Side-chain replacements in a minibinder against a bacterial hypoxanthine phosphoribosyltransferase

Target sequence: MSVTASNSTATRKVGDDPRLDGRAVRRILFDERTIAARVAELGAEITRAYPEGDLLVLGLLKGSFIFLSDLVRQVQRPLQVDFLVASSYGDGTVSGGDVNLVYDPETMLEGKDILLVEDIVDTGRTLNRLMGLLAARNPRSLEVCALLDKKLKNELRYPVKFTGFDCPNEFVVGYGLDHAENFRHVPYIVSLK

Starting binder sequence: MEEIERLKRALKELMKIIKIKIKMLSKARNNGDKEKYRMFAREYNAIWDVYDEVEEELERVKQ

The site centred on a target helix bearing R125, N128, R129, G132, L133, A135, A136 and R137, flanked by the segments around N100 and L156. The 63-residue binder initially placed its first helix near A136 and its second along the R125–L133 stretch. All structures and outcomes below came from prediction, and no binding was measured. Each candidate was made from, and compared with, the best design up to that point, called the template. Replaced residues always belong to the binder.

(1) Y37F+E56P altered the second helix, where Y37 grazed target L133 and E56 formed a salt bridge with target R125. Following these replacements, the complex showed greatly impaired predicted binding. No reliable placement of the binder emerged. Proline lacks a backbone amide hydrogen and may have disrupted the helix, although its effect was not separated from the loss of the tyrosine hydroxyl.

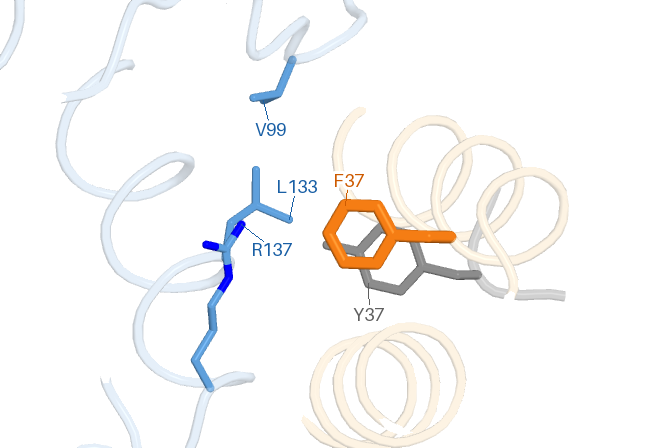
Y37F near target V99, L133 and R137, with the old side chain in gray, the new one in orange and target residues in blue. Only one of the repeated predictions is pictured each time, with dashes for its possible hydrogen bonds; the text follows the consensus of the predictions, so the two can differ.

(2) N45Q lengthened a second-helix amide that was hydrogen-bonded to target N100. For this variant, predicted binding persisted essentially unchanged. Q45 bonded to target R129 instead, so one polar contact apparently substituted for another. The starting design remained the template.

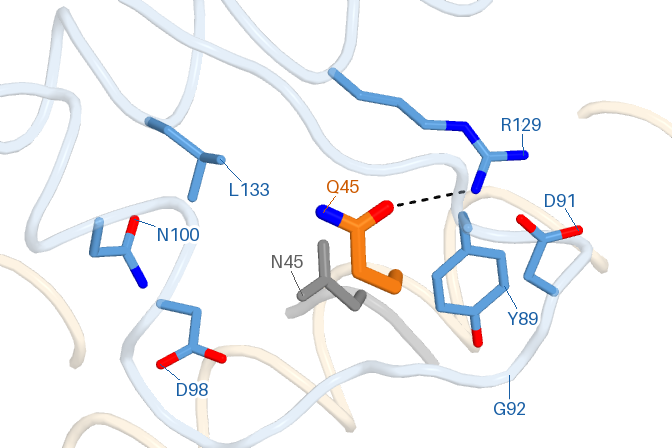
N45Q with nearby target residues, including D98, N100 and R129.

(3) L11F+Y44L+W48Q involved both helices. L11 lay at the edge of target L156, and W48 rested against target N128 and R129. Y44 covered target R129, G132 and L133 and hydrogen-bonded to the R129 backbone. The bottom line was much poorer predicted binding. The complex could not be modelled with confidence. Removing both aromatic rings plausibly stripped the centre of the interface, but no single replacement could be held responsible.

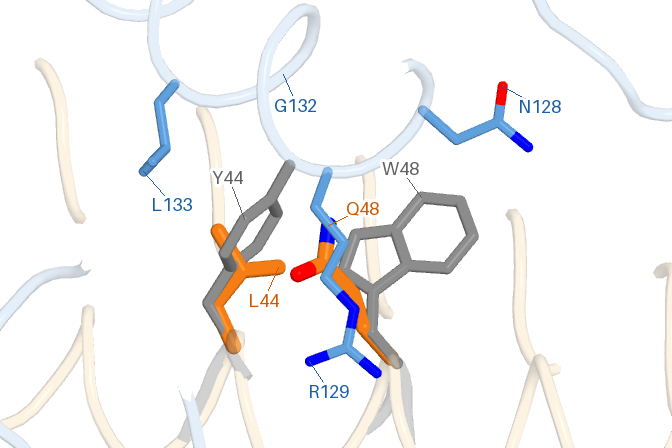
Y44L+W48Q overlaid on the template's pose, with target N128, R129, G132 and L133.

(4) Y44R alone put a flexible cation in place of the ring that lay over target R129, G132 and L133. This was predicted to be a strongly affinity-reducing change. The binder had no dependable docked position. Glycine leaves an exposed patch on a helix that suits a flat ring; arginine probably covered it poorly, while bringing positive charge close to R129.

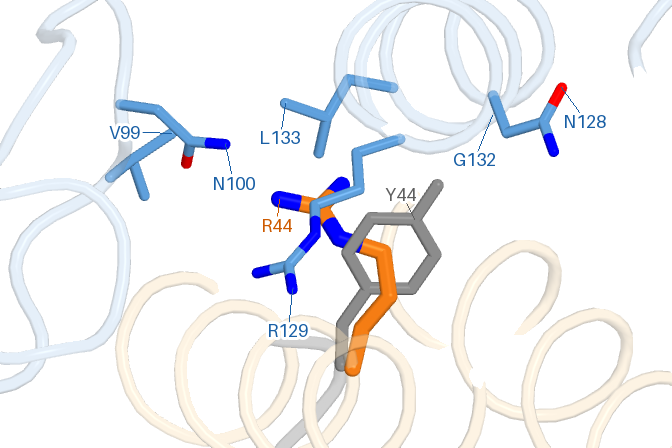
Y44R overlaid on the template's pose, with target residues including R129, G132 and L133.

(5) R29P+Y44R combined the same replacement of the tyrosine with proline in the first helix, where R29 lay against the similarly charged target R137. The modelled complex showed severely impaired binding. Its arrangement was again uncertain. Because Y44R had done as much alone, this candidate revealed little about position 29.

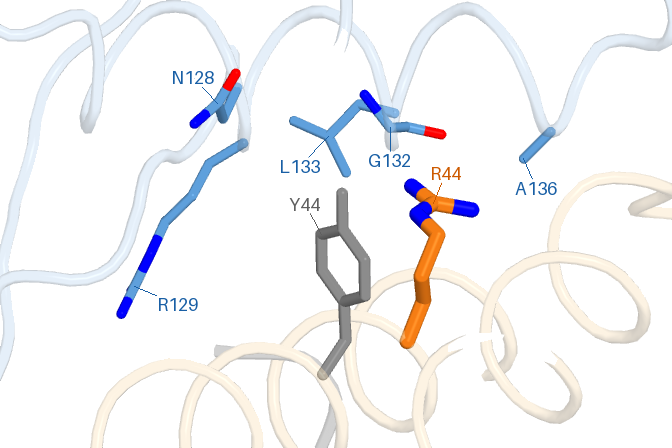
Y44R beside target N128, R129, G132, L133 and A136.

(6) R29Q+E55A+E56L removed three charges. R29 adjoined target R137, both glutamates formed salt bridges with target R125, and E55 also hydrogen-bonded to target N154. For this variant, predicted binding improved, and it became the template. Q29 stayed against R137, A55 made no persistent contact, and L56 only brushed R125. The binder shifted, so that its N45 traded the bond to target N100 for contact with D98 and a bond to the V99 backbone, while its D49 approached the like-charged D98. Relief of repulsion at R137 was a plausible contributor, though not an isolated one. The glutamate salt bridges appeared dispensable in this combination.

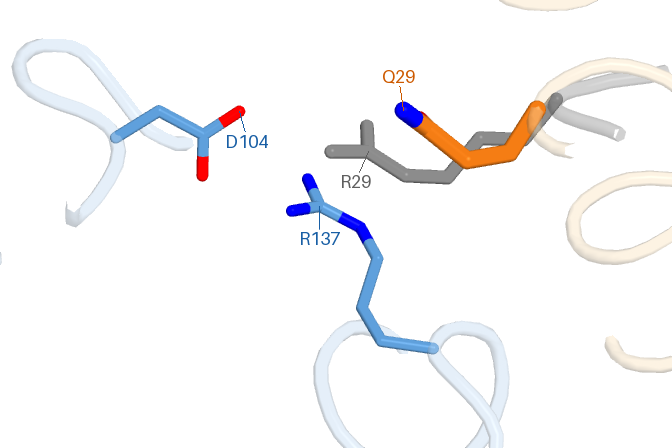
R29Q with target D104 and R137.

(7) D52F replaced a second-helix aspartate that touched target R125, formed a salt bridge with R129 and sat near the like-charged E155. The bottom line was far poorer computed binding. F52 still lay against R125, but the salt bridge was gone, as was a backbone hydrogen bond between binder N45 and R129. Pairing with R129 probably mattered more than relief from the acidic neighbours, even though binder D49 also left the vicinity of target D98.

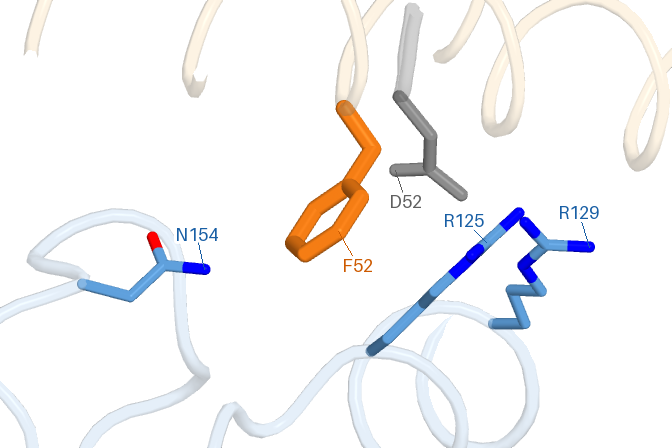
D52F with target R125, R129 and N154.

(8) I22F+S26E+W48N changed residues on both helices. I22 sat on target G132 and A136, S26 touched A136 and hydrogen-bonded to its backbone and to N138, and W48 lay along N128 and R129. Together, the replacements were predicted to reduce affinity sharply. No credible pose was obtained. Larger side chains may have crowded the close approach at A136, and asparagine offered much less surface than tryptophan, but these effects could not be told apart.

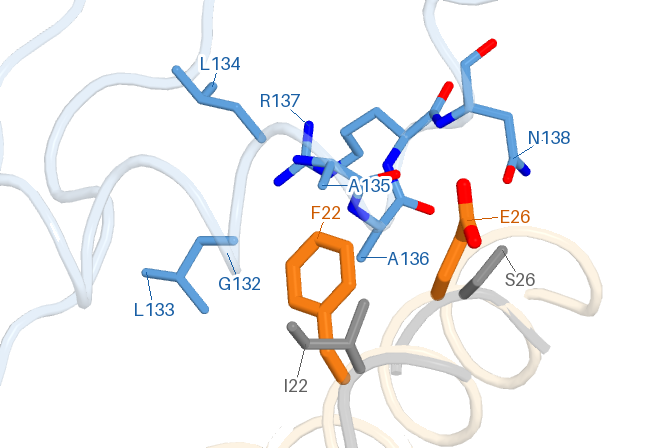
I22F+S26E overlaid on the template's pose, with target residues G132 through N138.

(9) M15Y+I22S+A41Y altered M15, which contacted target R157; I22, which rested on G132 and A136; and A41, which just reached N100. Following these replacements, modelled binding was greatly impaired. The binder adopted a different pose, with Y15 against target L133 and bonded to the L101 backbone, Y41 on V94, and S22 loosely near Y89 and N100. Losing the isoleucine while adding bulky rings may have favoured this relocation.

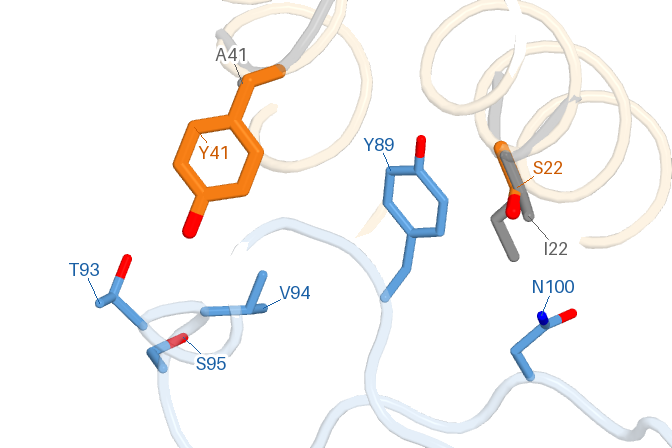
I22S+A41Y with the old binder overlaid on the new pose, showing target Y89, T93, V94, S95 and N100.

(10) I22E+Y51L replaced the isoleucine over target G132 and A136 and a second-helix tyrosine then hydrogen-bonded to target R157. Predicted binding to the target deteriorated greatly. E22 retained only G132, and L51 scarcely reached L156. In the shifted pose, binder N30 bonded to target N138, but binder N45 lost its contacts with D98, V99 and R129. A carboxylate was probably ill suited to the small nonpolar patch, although Y51L may have contributed.

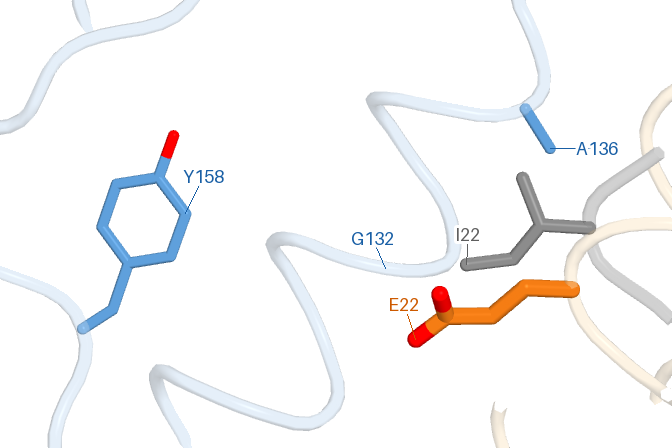
I22E with target G132, A136 and Y158.

(11) Y44W enlarged the ring that covered target G132 and L133 and bonded to the R129 backbone. The bottom line was much poorer predicted binding. W44 touched V99, R129 and L133, without the G132 contact or the hydrogen bond. Binder I22 and S26 came away from target A136, and new contacts from binder Q29 to D104 and R42 to Y89 did not compensate. Aromatic character alone thus seemed insufficient, with tyrosine's shape and hydroxyl the likely requirements.

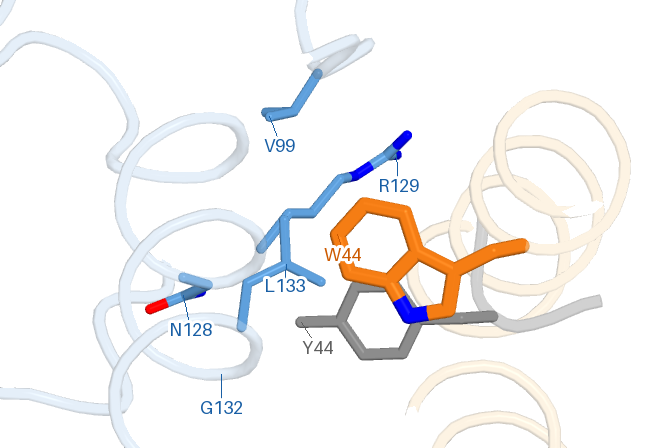
Y44W with target V99, N128, R129, G132 and L133.

(12) Y44E+D52E replaced the tyrosine lying over target R129, G132 and L133 and lengthened the aspartate paired with R129. The pair was computed to be strongly affinity-reducing. The binder's position could not be established. Loss of the tyrosine was a sufficient explanation given the earlier candidates, leaving the tolerance for glutamate at position 52 unknown.

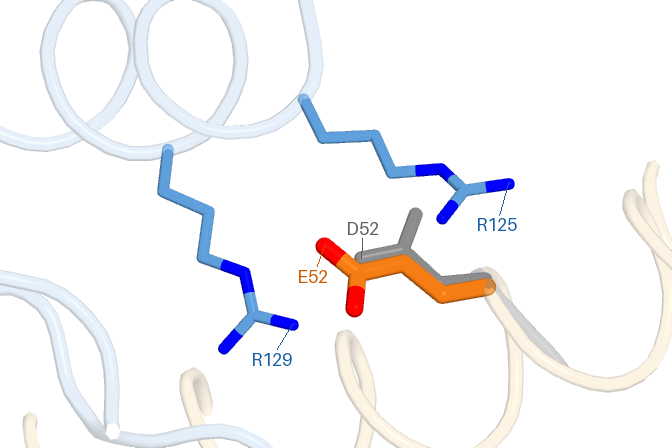
D52E overlaid on the template's pose, with target R125 and R129.

(13) Q29I introduced a branched hydrocarbon where the glutamine rested against target R137. Following this replacement, the complex showed improved predicted binding, and the candidate became the template. I29 contacted both A136 and R137. Elsewhere, binder Y51 settled against target L156, and binder D52 was no longer close to E155. Isoleucine probably suited the alanine methyl group and the aliphatic stem of the arginine, extending the nonpolar contact made by binder I22.

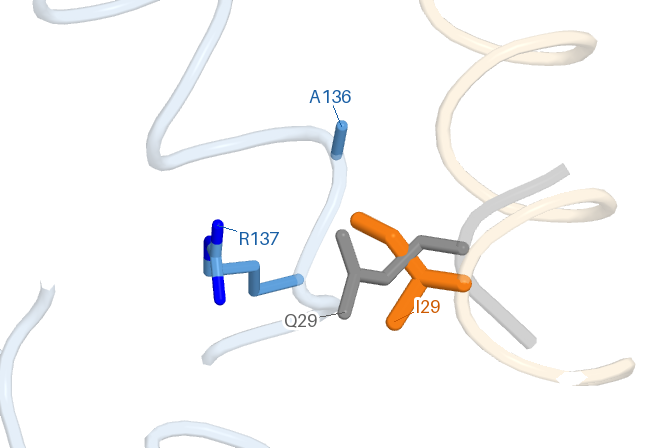
Q29I with target A136 and R137.

(14) L25N+Y51F changed a first-helix leucine in slight contact with target L133 and A136 and removed the hydroxyl from the tyrosine against L156. For this variant, predicted binding deteriorated severely. No trustworthy model of the complex resulted. The modest contacts of the old residues did not explain so large a loss; asparagine may have disturbed the binder's own helix or packing.

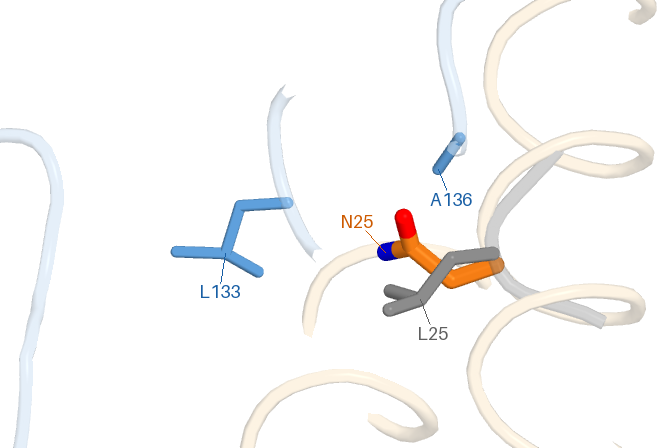
L25N overlaid on the template's pose, with target L133 and A136.

(15) W48L+Y51H reduced two second-helix side chains. W48 lay along target N128 and R129, with a backbone hydrogen bond to the latter, and Y51 touched L156. The bottom line was poorer modelled binding. L48 kept its packing against R129 but lost N128 and the hydrogen bond. H51 still touched L156, and binder Y44 gained a bond to the N128 backbone. The contacts pointed to the smaller surface at position 48, although that replacement was not tested alone.

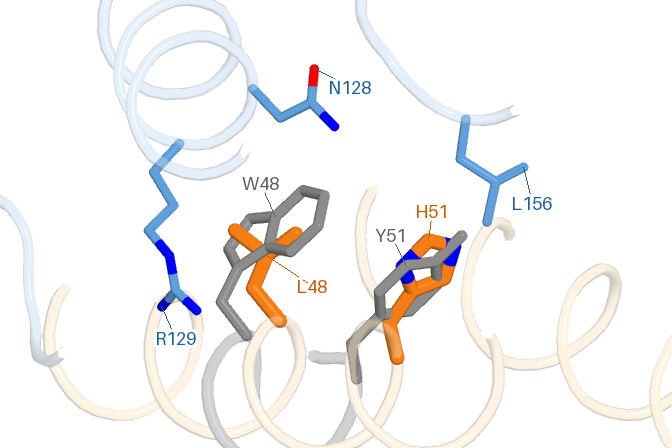
W48L+Y51H with target N128, R129 and L156.

(16) S26D+N45P+K62Y changed three separate regions. S26 bonded to target N138 and the A136 backbone, N45 touched D98 and bonded to V99, N100 and R129, and K62 had no lasting target contact. The combination was predicted to be strongly affinity-reducing. The docking arrangement was left unresolved. Proline in the middle of the second helix was a likely cause, and a charge close to the A136 backbone may have added to it.

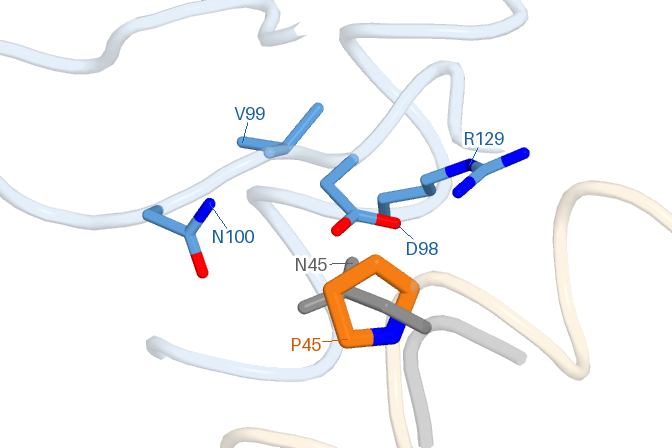
N45P overlaid on the template's pose, with target D98, V99, N100 and R129.

(17) S26G+L56Y removed the serine side chain at target A136 and N138 and placed a ring where leucine lay against R125. Following these replacements, predicted binding improved, and the candidate became the template. G26 lost the hydrogen bonds and only skimmed A136, while Y56 made marginal contact with R125. These contacts did not account for the gain. Glycine may have eased the approach of the first helix, but neither replacement was isolated.

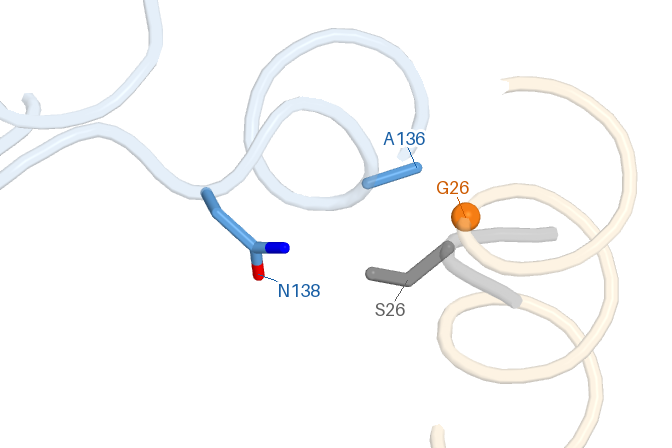
S26G with target A136 and N138.

The best design overall carried S26G+R29I+E55A+E56Y relative to the start. Its interface was modelled with confidence, and its predicted binding was far better than that of the starting design.

Final binder sequence: MEEIERLKRALKELMKIIKIKIKMLGKAINNGDKEKYRMFAREYNAIWDVYDEVAYELERVKQ

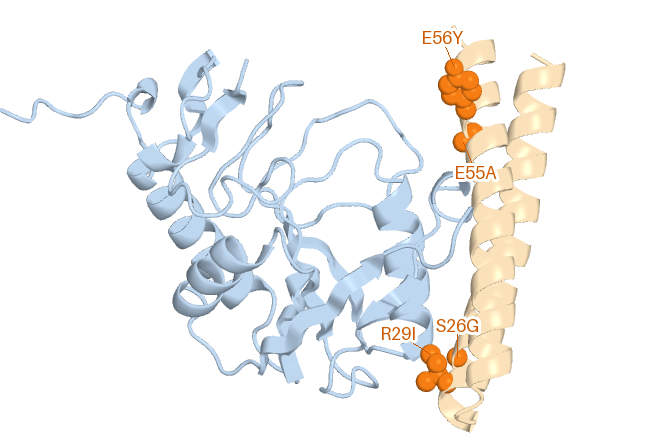
The final complex, with the target in pale blue, the binder in pale orange and side chains differing from the start as orange spheres.

Against this target, the predictions favoured tyrosine at binder position 44, covering target G132 and L133 and hydrogen-bonding to the R129 backbone; neither arginine nor tryptophan could stand in for it. Around target R129 they favoured the broad ring of binder W48 and the salt bridges of binder D49 and D52, with single-replacement support for D52. Position 45 accepted either asparagine or glutamine in the starting design. The target patch from G132 to R137 suited branched nonpolar side chains at binder positions 22 and 29, with a small residue at 26 between them. Binder K62 paired with target E155 in the final model, although its contribution was never isolated, and acids at binder positions 55 and 56 were not required.

The predictions argued against replacing Y44 or putting a nonpolar ring in place of D52. With less certainty, because the replacements came in combination, they also disfavoured a positive charge facing target R137, acidic or bulky groups at binder positions 22 and 26, polar residues at 22 or 25, smaller side chains at 48, and proline within the binding helices.